Side-chain replacements in a nanobody against a Pseudomonas thioredoxin family protein

The nanobody covered a largely helical face of a Pseudomonas thioredoxin family protein, along with neighboring loops and part of the C-terminal tail. All structures and outcomes here were computed, and none was measured in an experiment.

Target: MPEMTILEDVQAARQQLQPVPRPRPCVVLLHVEHCPPCKQLHPEVERVARVTPDVDFFSFQAEGQDALCEELGVVGFPAQVFTDCQGNQNAVVGTNWTRINSALDKLLPEHLRLKPRSP

Starting nanobody: QVQLQESGGGLVQAGGSLRLSCAVSGSVFDILFMDWYRQAPGKQRELVASLYNERFIYYADSVKGRFTITRDNAKNTVYLQMNSLKPEDTAVYYCHALVVRDENDDKTEDYWGQGTQVTVSS

A model of the two together, with the target as the first chain:
Amino acid sequence: MPEMTILEDVQAARQQLQPVPRPRPCVVLLHVEHCPPCKQLHPEVERVARVTPDVDFFSFQAEGQDALCEELGVVGFPAQVFTDCQGNQNAVVGTNWTRINSALDKLLPEHLRLKPRSP
Amino acid sequence: QVQLQESGGGLVQAGGSLRLSCAVSGSVFDILFMDWYRQAPGKQRELVASLYNERFIYYADSVKGRFTITRDNAKNTVYLQMNSLKPEDTAVYYCHALVVRDENDDKTEDYWGQGTQVTVSS
């Protein structure tokens, strides 16, 4: 069962990437063909999506989409665009998990991120 | 190198409780996931609980409200508190970690413990 929704065309991708308020935060994974780091990261993001059900995850093959990438400030692949409920966006290029985790933390209020231990 | 060691399994009556521990030893740069899986005889291994980035927690529907995953970062140990145990919880429980090998390589590796048996009698 896929953990991410595949965006099939650039119009669908632009809809999800609009920097506008929304009921749920989202992450759009941008990837291209013949990209070993993309192939490494994709299943790892799918694992994240499974454990963070309050966040909507999408993937989009951005081959040939220079205009969209320029608008987003995306200069390489893989990239993830994080959009919170207020429409604030942040893009992380590459596979560095410290940066990825920092961006994901900002998507949700503190009380929705961790289940507390039983006291 | 990196090793995971489970403990805390055993035999318990239905309705009882057990606390599993998984200690991570060896050199790790960062741990992305600390998970508990279980495998009952004749069944596929299934994810029971997952702790991602010390903040995001997942539970399988079959254990929600009964099991609690926690982590002690000082001891590099993850726990699974299992309450209200049922015979259906009988399985070998495996600790799993997805780790980042070093800060500059960005590669990840999976590590598994050897498993600990939990048996819940009627």

Numbering runs sequentially along each chain, with no antibody scheme. The target offered a nonpolar patch (V48, V51, W97, L104) bordered by charged E44 and R47. Every replacement was in the nanobody, and each mutant was compared with the parent, the best design up to that point.

E54->I replaced a CDR2 glutamate that grazed target L114. In summary, it was a predicted setback, and the starting design remained the parent. No reliable pose emerged, and so faint an original contact did not explain why.

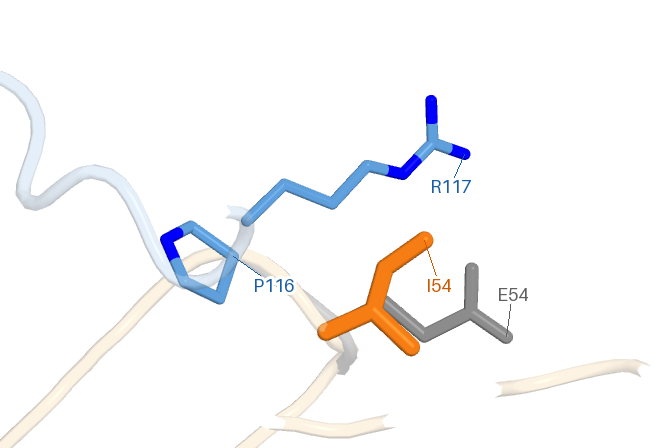
E54->I near target P116 and R117, with the old side chain gray, the new one orange and target residues blue. Only one of the repeated predictions is pictured each time, with dashes for its possible hydrogen bonds; the discussion ignores those that don't recur across predictions.

F33->H/D110->E changed a CDR1 ring lying against target R47, V48 and V51, and a CDR3 aspartate salt-bridged to R47. This mutant was expected to bind far less tightly than the parent. Its placement was uncertain. A more polar ring or a longer acid could have been responsible, but the two effects could not be separated.

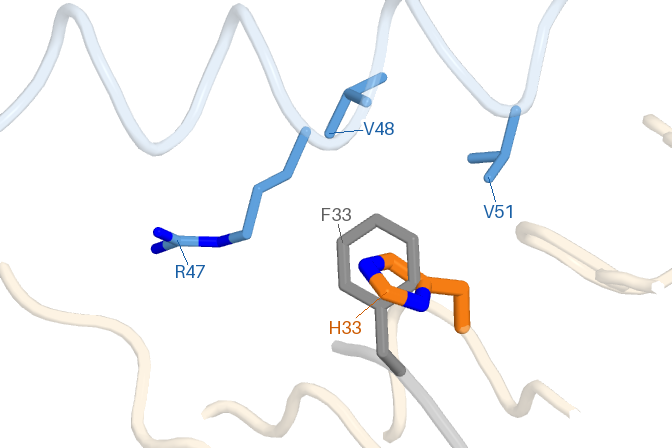
F33->H with target R47, V48 and V51.

F33->Y alone added a hydroxyl to that same ring. The predicted effect on binding was unfavorable. The model found no convincing pose, perhaps because a polar group was hard to accommodate beside the target's valines.

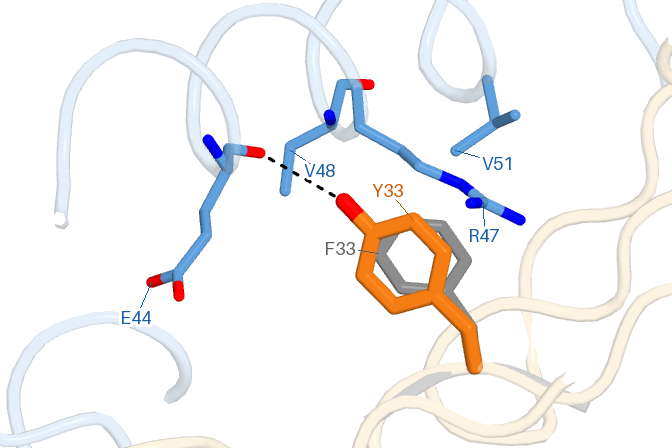
F33->Y with target E44, R47, V48 and V51.

D35->A removed a CDR1 carboxylate that formed a salt bridge with target R47. The prediction was a large setback. The complex could not be modelled with confidence, suggesting that this charge pair helped anchor the nanobody.

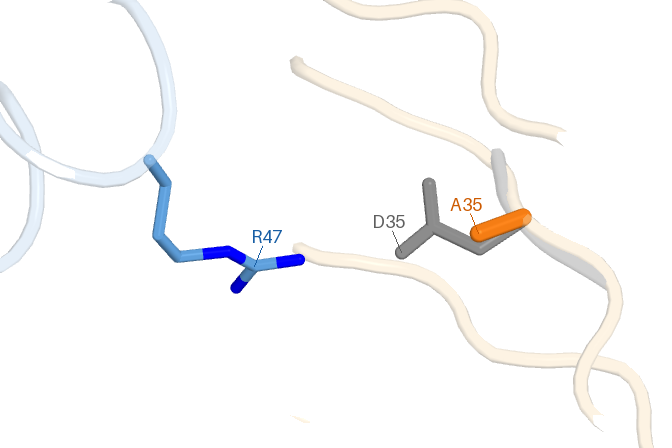
D35->A, laid onto the parent's pose, with target R47.

Y52->F took the hydroxyl from a CDR2 tyrosine that packed against target V48, V51, T52 and L104 and hydrogen-bonded to N101. The mutant was predicted to bind more tightly and became the parent. Phenylalanine kept all four packing partners without the hydrogen bond. In this mostly nonpolar site, the bond may not have repaid the cost of stripping water from the hydroxyl.

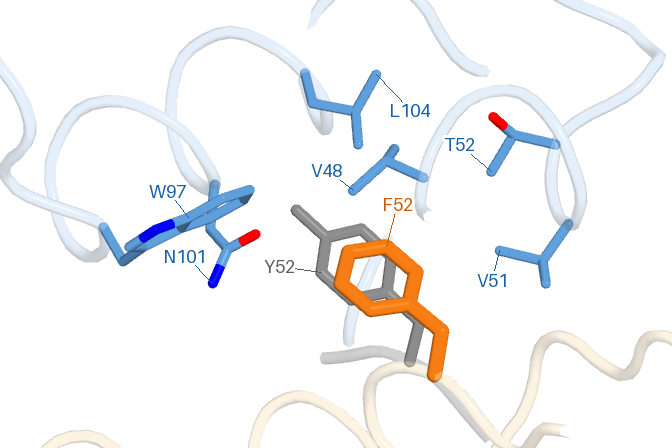
Y52->F among target V48, V51, T52, W97, N101 and L104.

E109->Y altered a CDR3 residue with no consistent target contact. The computed effect was favorable, and the replacement was carried forward. The tyrosine made no consistent contact either, but nanobody E103 now packed against target T98, so the benefit may have come indirectly through the loop's shape.

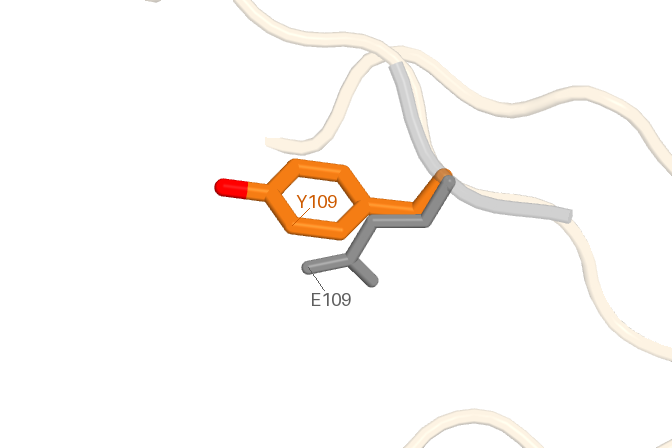
E109->Y, with no target residue close enough to be drawn.

E103->Y replaced that CDR3 glutamate, which also made backbone hydrogen bonds to target N96 and T98. Overall, the change was predicted to be neutral, and the parent stayed. Tyrosine lost the packing on T98 but kept both bonds, which probably mattered more than the side chain.

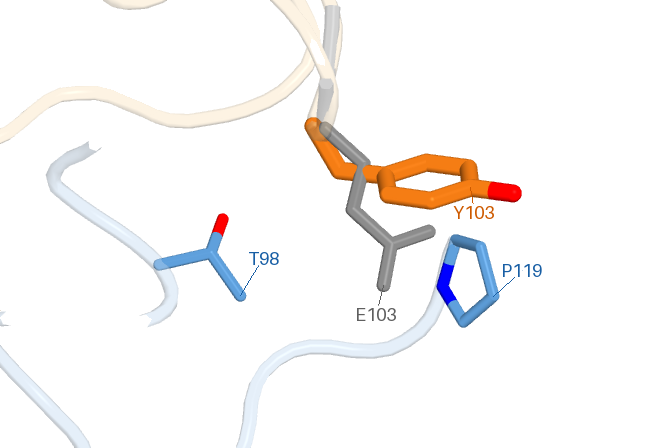
E103->Y with target T98 and P119.

F52->M put a flexible chain in place of the ring resting on target V48, V51, T52 and L104. Binding was expected to be much weaker than the parent's. No dependable pose was found. Since tyrosine and phenylalanine had both seated here, the site appeared to need a broad, rigid ring as well as hydrophobicity.

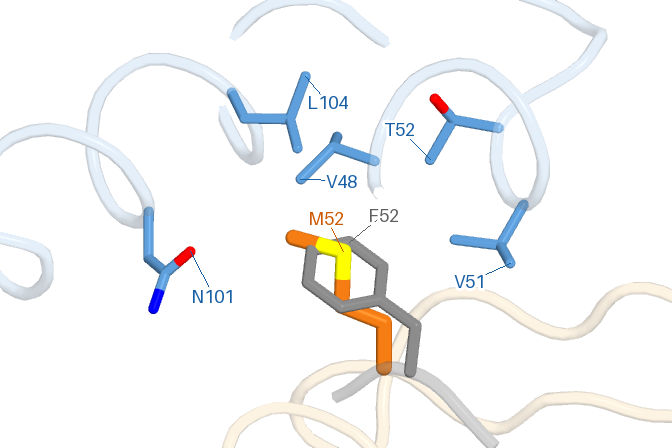
F52->M with target V48, V51, T52, N101 and L104.

L32->D placed an acid where a CDR1 leucine lay against target W97. This was computed to be strongly unfavorable. The nanobody had no well-defined position, plausibly because a small, charged group could not substitute for nonpolar packing on the tryptophan.

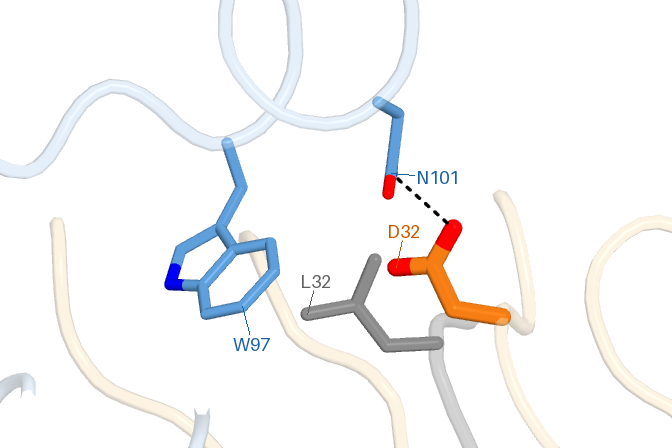
L32->D with target W97 and N101.

D30->R/I57->T changed a CDR1 aspartate salt-bridged to target R117 and a CDR2 isoleucine that by then had no stable contact. Together they gave a predicted improvement, and both entered the parent. R30 hydrogen-bonded to the backbone of target K115, and T57 brushed target V51. Nanobody D105 gained a backbone hydrogen bond to target N96, while framework R71 came near the like-charged target R117. The new bonds may have outweighed that repulsion and the lost salt bridge, but neither replacement could be credited alone.

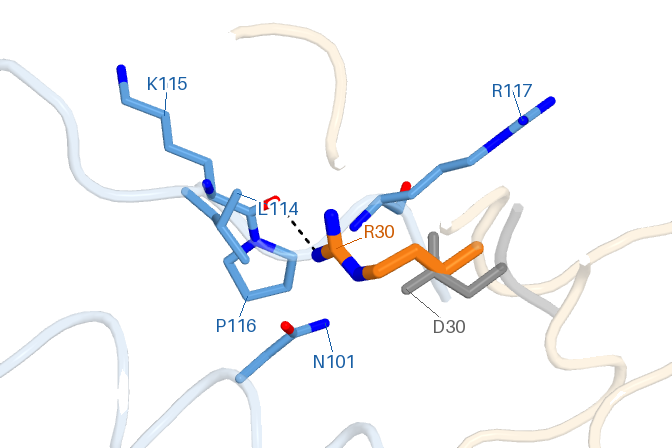
D30->R with target N101, L114, K115, P116 and R117.

L98->K introduced a positive charge where a CDR3 leucine packed against target E44. The mutant was predicted to bind far less tightly than the parent. Lysine kept the packing and formed a salt bridge with E44. Nanobody R55 also paired with target D105, and nanobody D106 gained contacts with target N96. However, the nanobody lost R30's bond to K115, F33's packing on V48 and E103's bond to N96. A charge so near target R47 may have shifted the interface at a cost the new salt bridges could not cover.

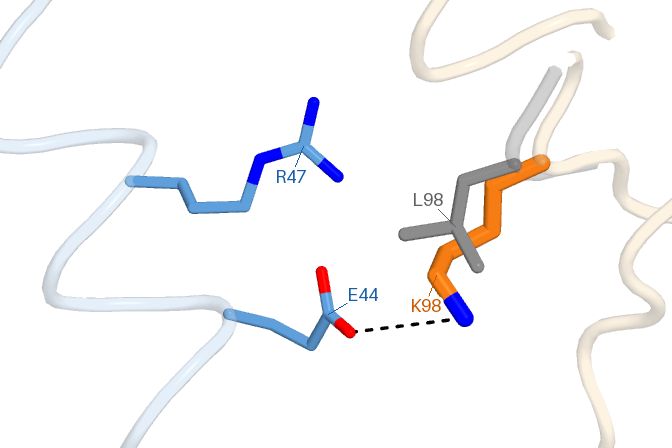
L98->K with target E44 and R47.

D35->Q exchanged the acid paired with target R47 for a longer, neutral amide. This amounted to a large predicted setback. The pose was unreliable, as with alanine, suggesting that hydrogen-bonding ability could not stand in for the charge.

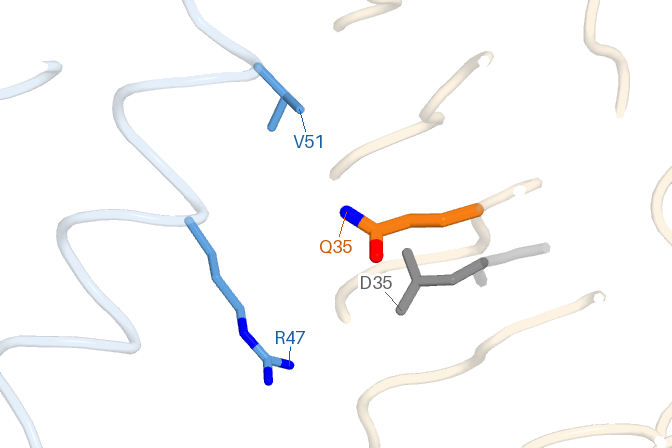
D35->Q with target R47 and V51.

D106->E lengthened a CDR3 residue that made backbone hydrogen bonds to target Q40 and T95. Weaker binding than the parent's was expected. Both bonds survived, nanobody R55 gained packing on target R113, and R71 moved away from target R117. Yet the bonds from nanobody R30 to K115 and from nanobody D105 to N96 disappeared. The extra length may have nudged the loop and, with it, the whole nanobody.

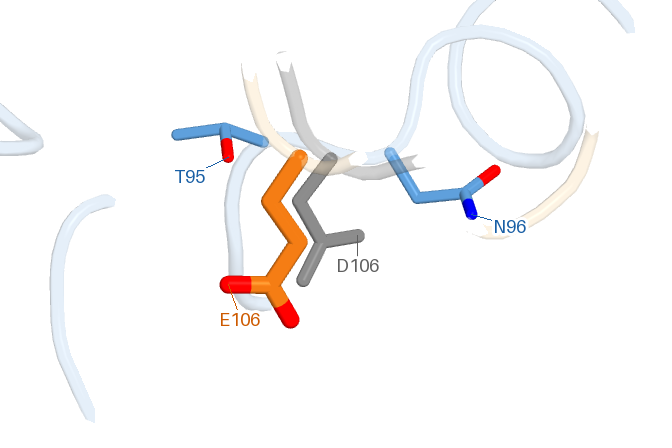
D106->E with target T95 and N96.

D35->R reversed the charge facing target R47. The modelled effect was strongly unfavorable. No credible pose resulted. Repulsion between arginines was likely, although the neutral replacements suggested that losing the acid was already enough.

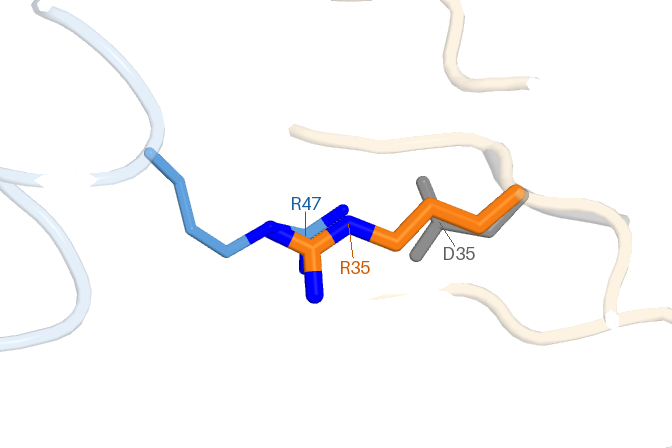
D35->R, laid onto the parent's pose, with target R47.

Y58->H changed a CDR2 tyrosine in only light contact with target R50 and V51. The prediction came out neutral, and the parent was retained. Histidine packed against V51, and nanobody R71 no longer sat near target R117. This peripheral position seemed to accept either ring.

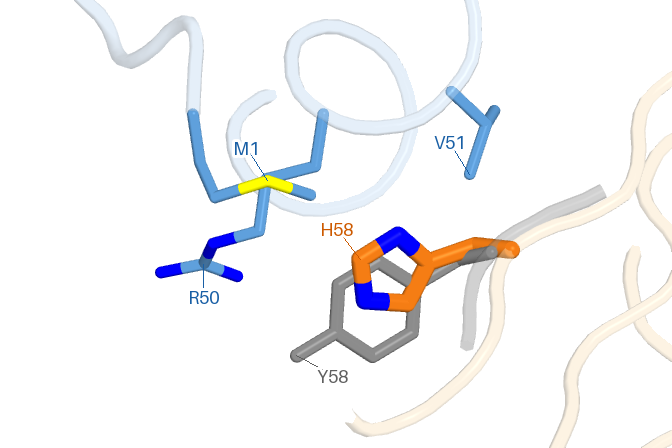
Y58->H with target M1, R50 and V51.

F33->K replaced the ring that, in this parent, rested on target R47 and V48. The mutant was expected to bind much more weakly. It could not be placed with confidence. Lysine would have brought a positive charge beside R47, and like histidine and tyrosine it made an apparently nonpolar site more polar.

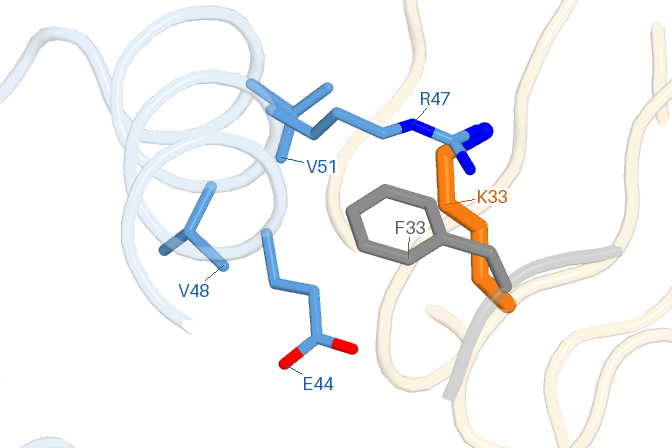
F33->K, laid onto the parent's pose, with target E44, R47, V48 and V51.

L98->N substituted a small amide for the leucine against target E44. The predicted effect was strongly unfavorable. Asparagine only skimmed target E44 and R47, and nanobody R30 lost its bond to target K115. Taken with the lysine mutant, this suggested that the position needed nonpolar bulk despite its charged neighbors.

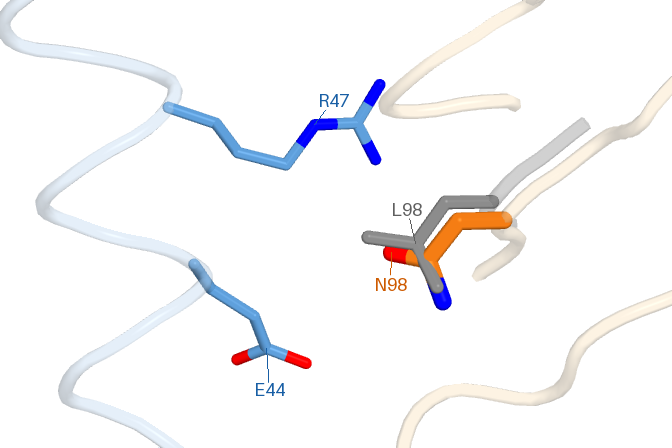
L98->N with target E44 and R47.

D106->Y put a large ring on the residue whose backbone bonded to target Q40 and T95. The result was a large predicted setback, with no trustworthy pose. Glutamate and tyrosine were both larger than aspartate, so space or loop geometry may have been limiting.

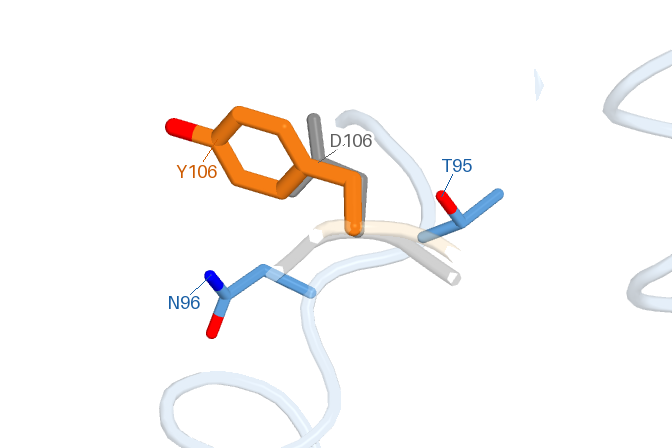
D106->Y with target T95 and N96.

The best design overall carried D30->R/Y52->F/I57->T/E109->Y. It was predicted to be far better than the start, although its modelled interface was only moderately confident.

Final nanobody: QVQLQESGGGLVQAGGSLRLSCAVSGSVFRILFMDWYRQAPGKQRELVASLFNERFTYYADSVKGRFTITRDNAKNTVYLQMNSLKPEDTAVYYCHALVVRDENDDKTYDYWGQGTQVTVSS

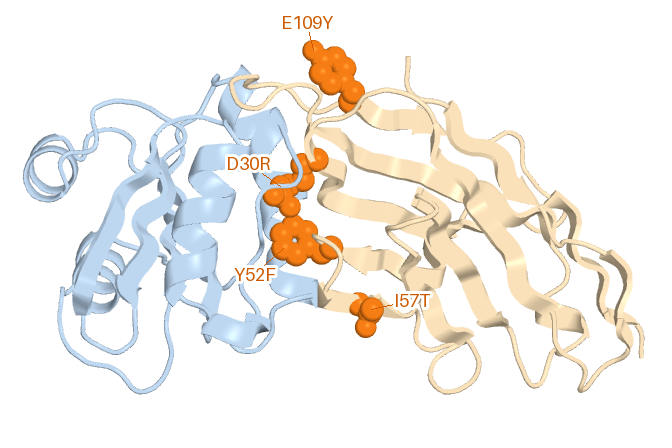
The final complex, with the target pale blue, the nanobody pale orange and side chains that differ from the start as orange spheres.

The predictions favored a nonpolar core in the binder: phenylalanine at 52 against target V48, V51, T52, W97 and L104, phenylalanine at 33 against R47 and V48, and leucines at 32 and 98 against W97 and E44, respectively. They also favored aspartate at 35 to pair with target R47. Binder residues 103 to 106 supplied backbone hydrogen bonds to target Q40, T95, N96 and T98, with the compact aspartate preferred at 106. Arginine at 30 with threonine at 57 was favored as a pair, as was tyrosine at 109 away from the interface, while 58 and 103 each tolerated a substitute.

The predictions argued against polar or charged replacements at binder positions 32, 33 and 98, even when a salt bridge formed. They also disfavored losing the ring at 52 or the acid at 35, enlarging 106, and placing isoleucine at 54.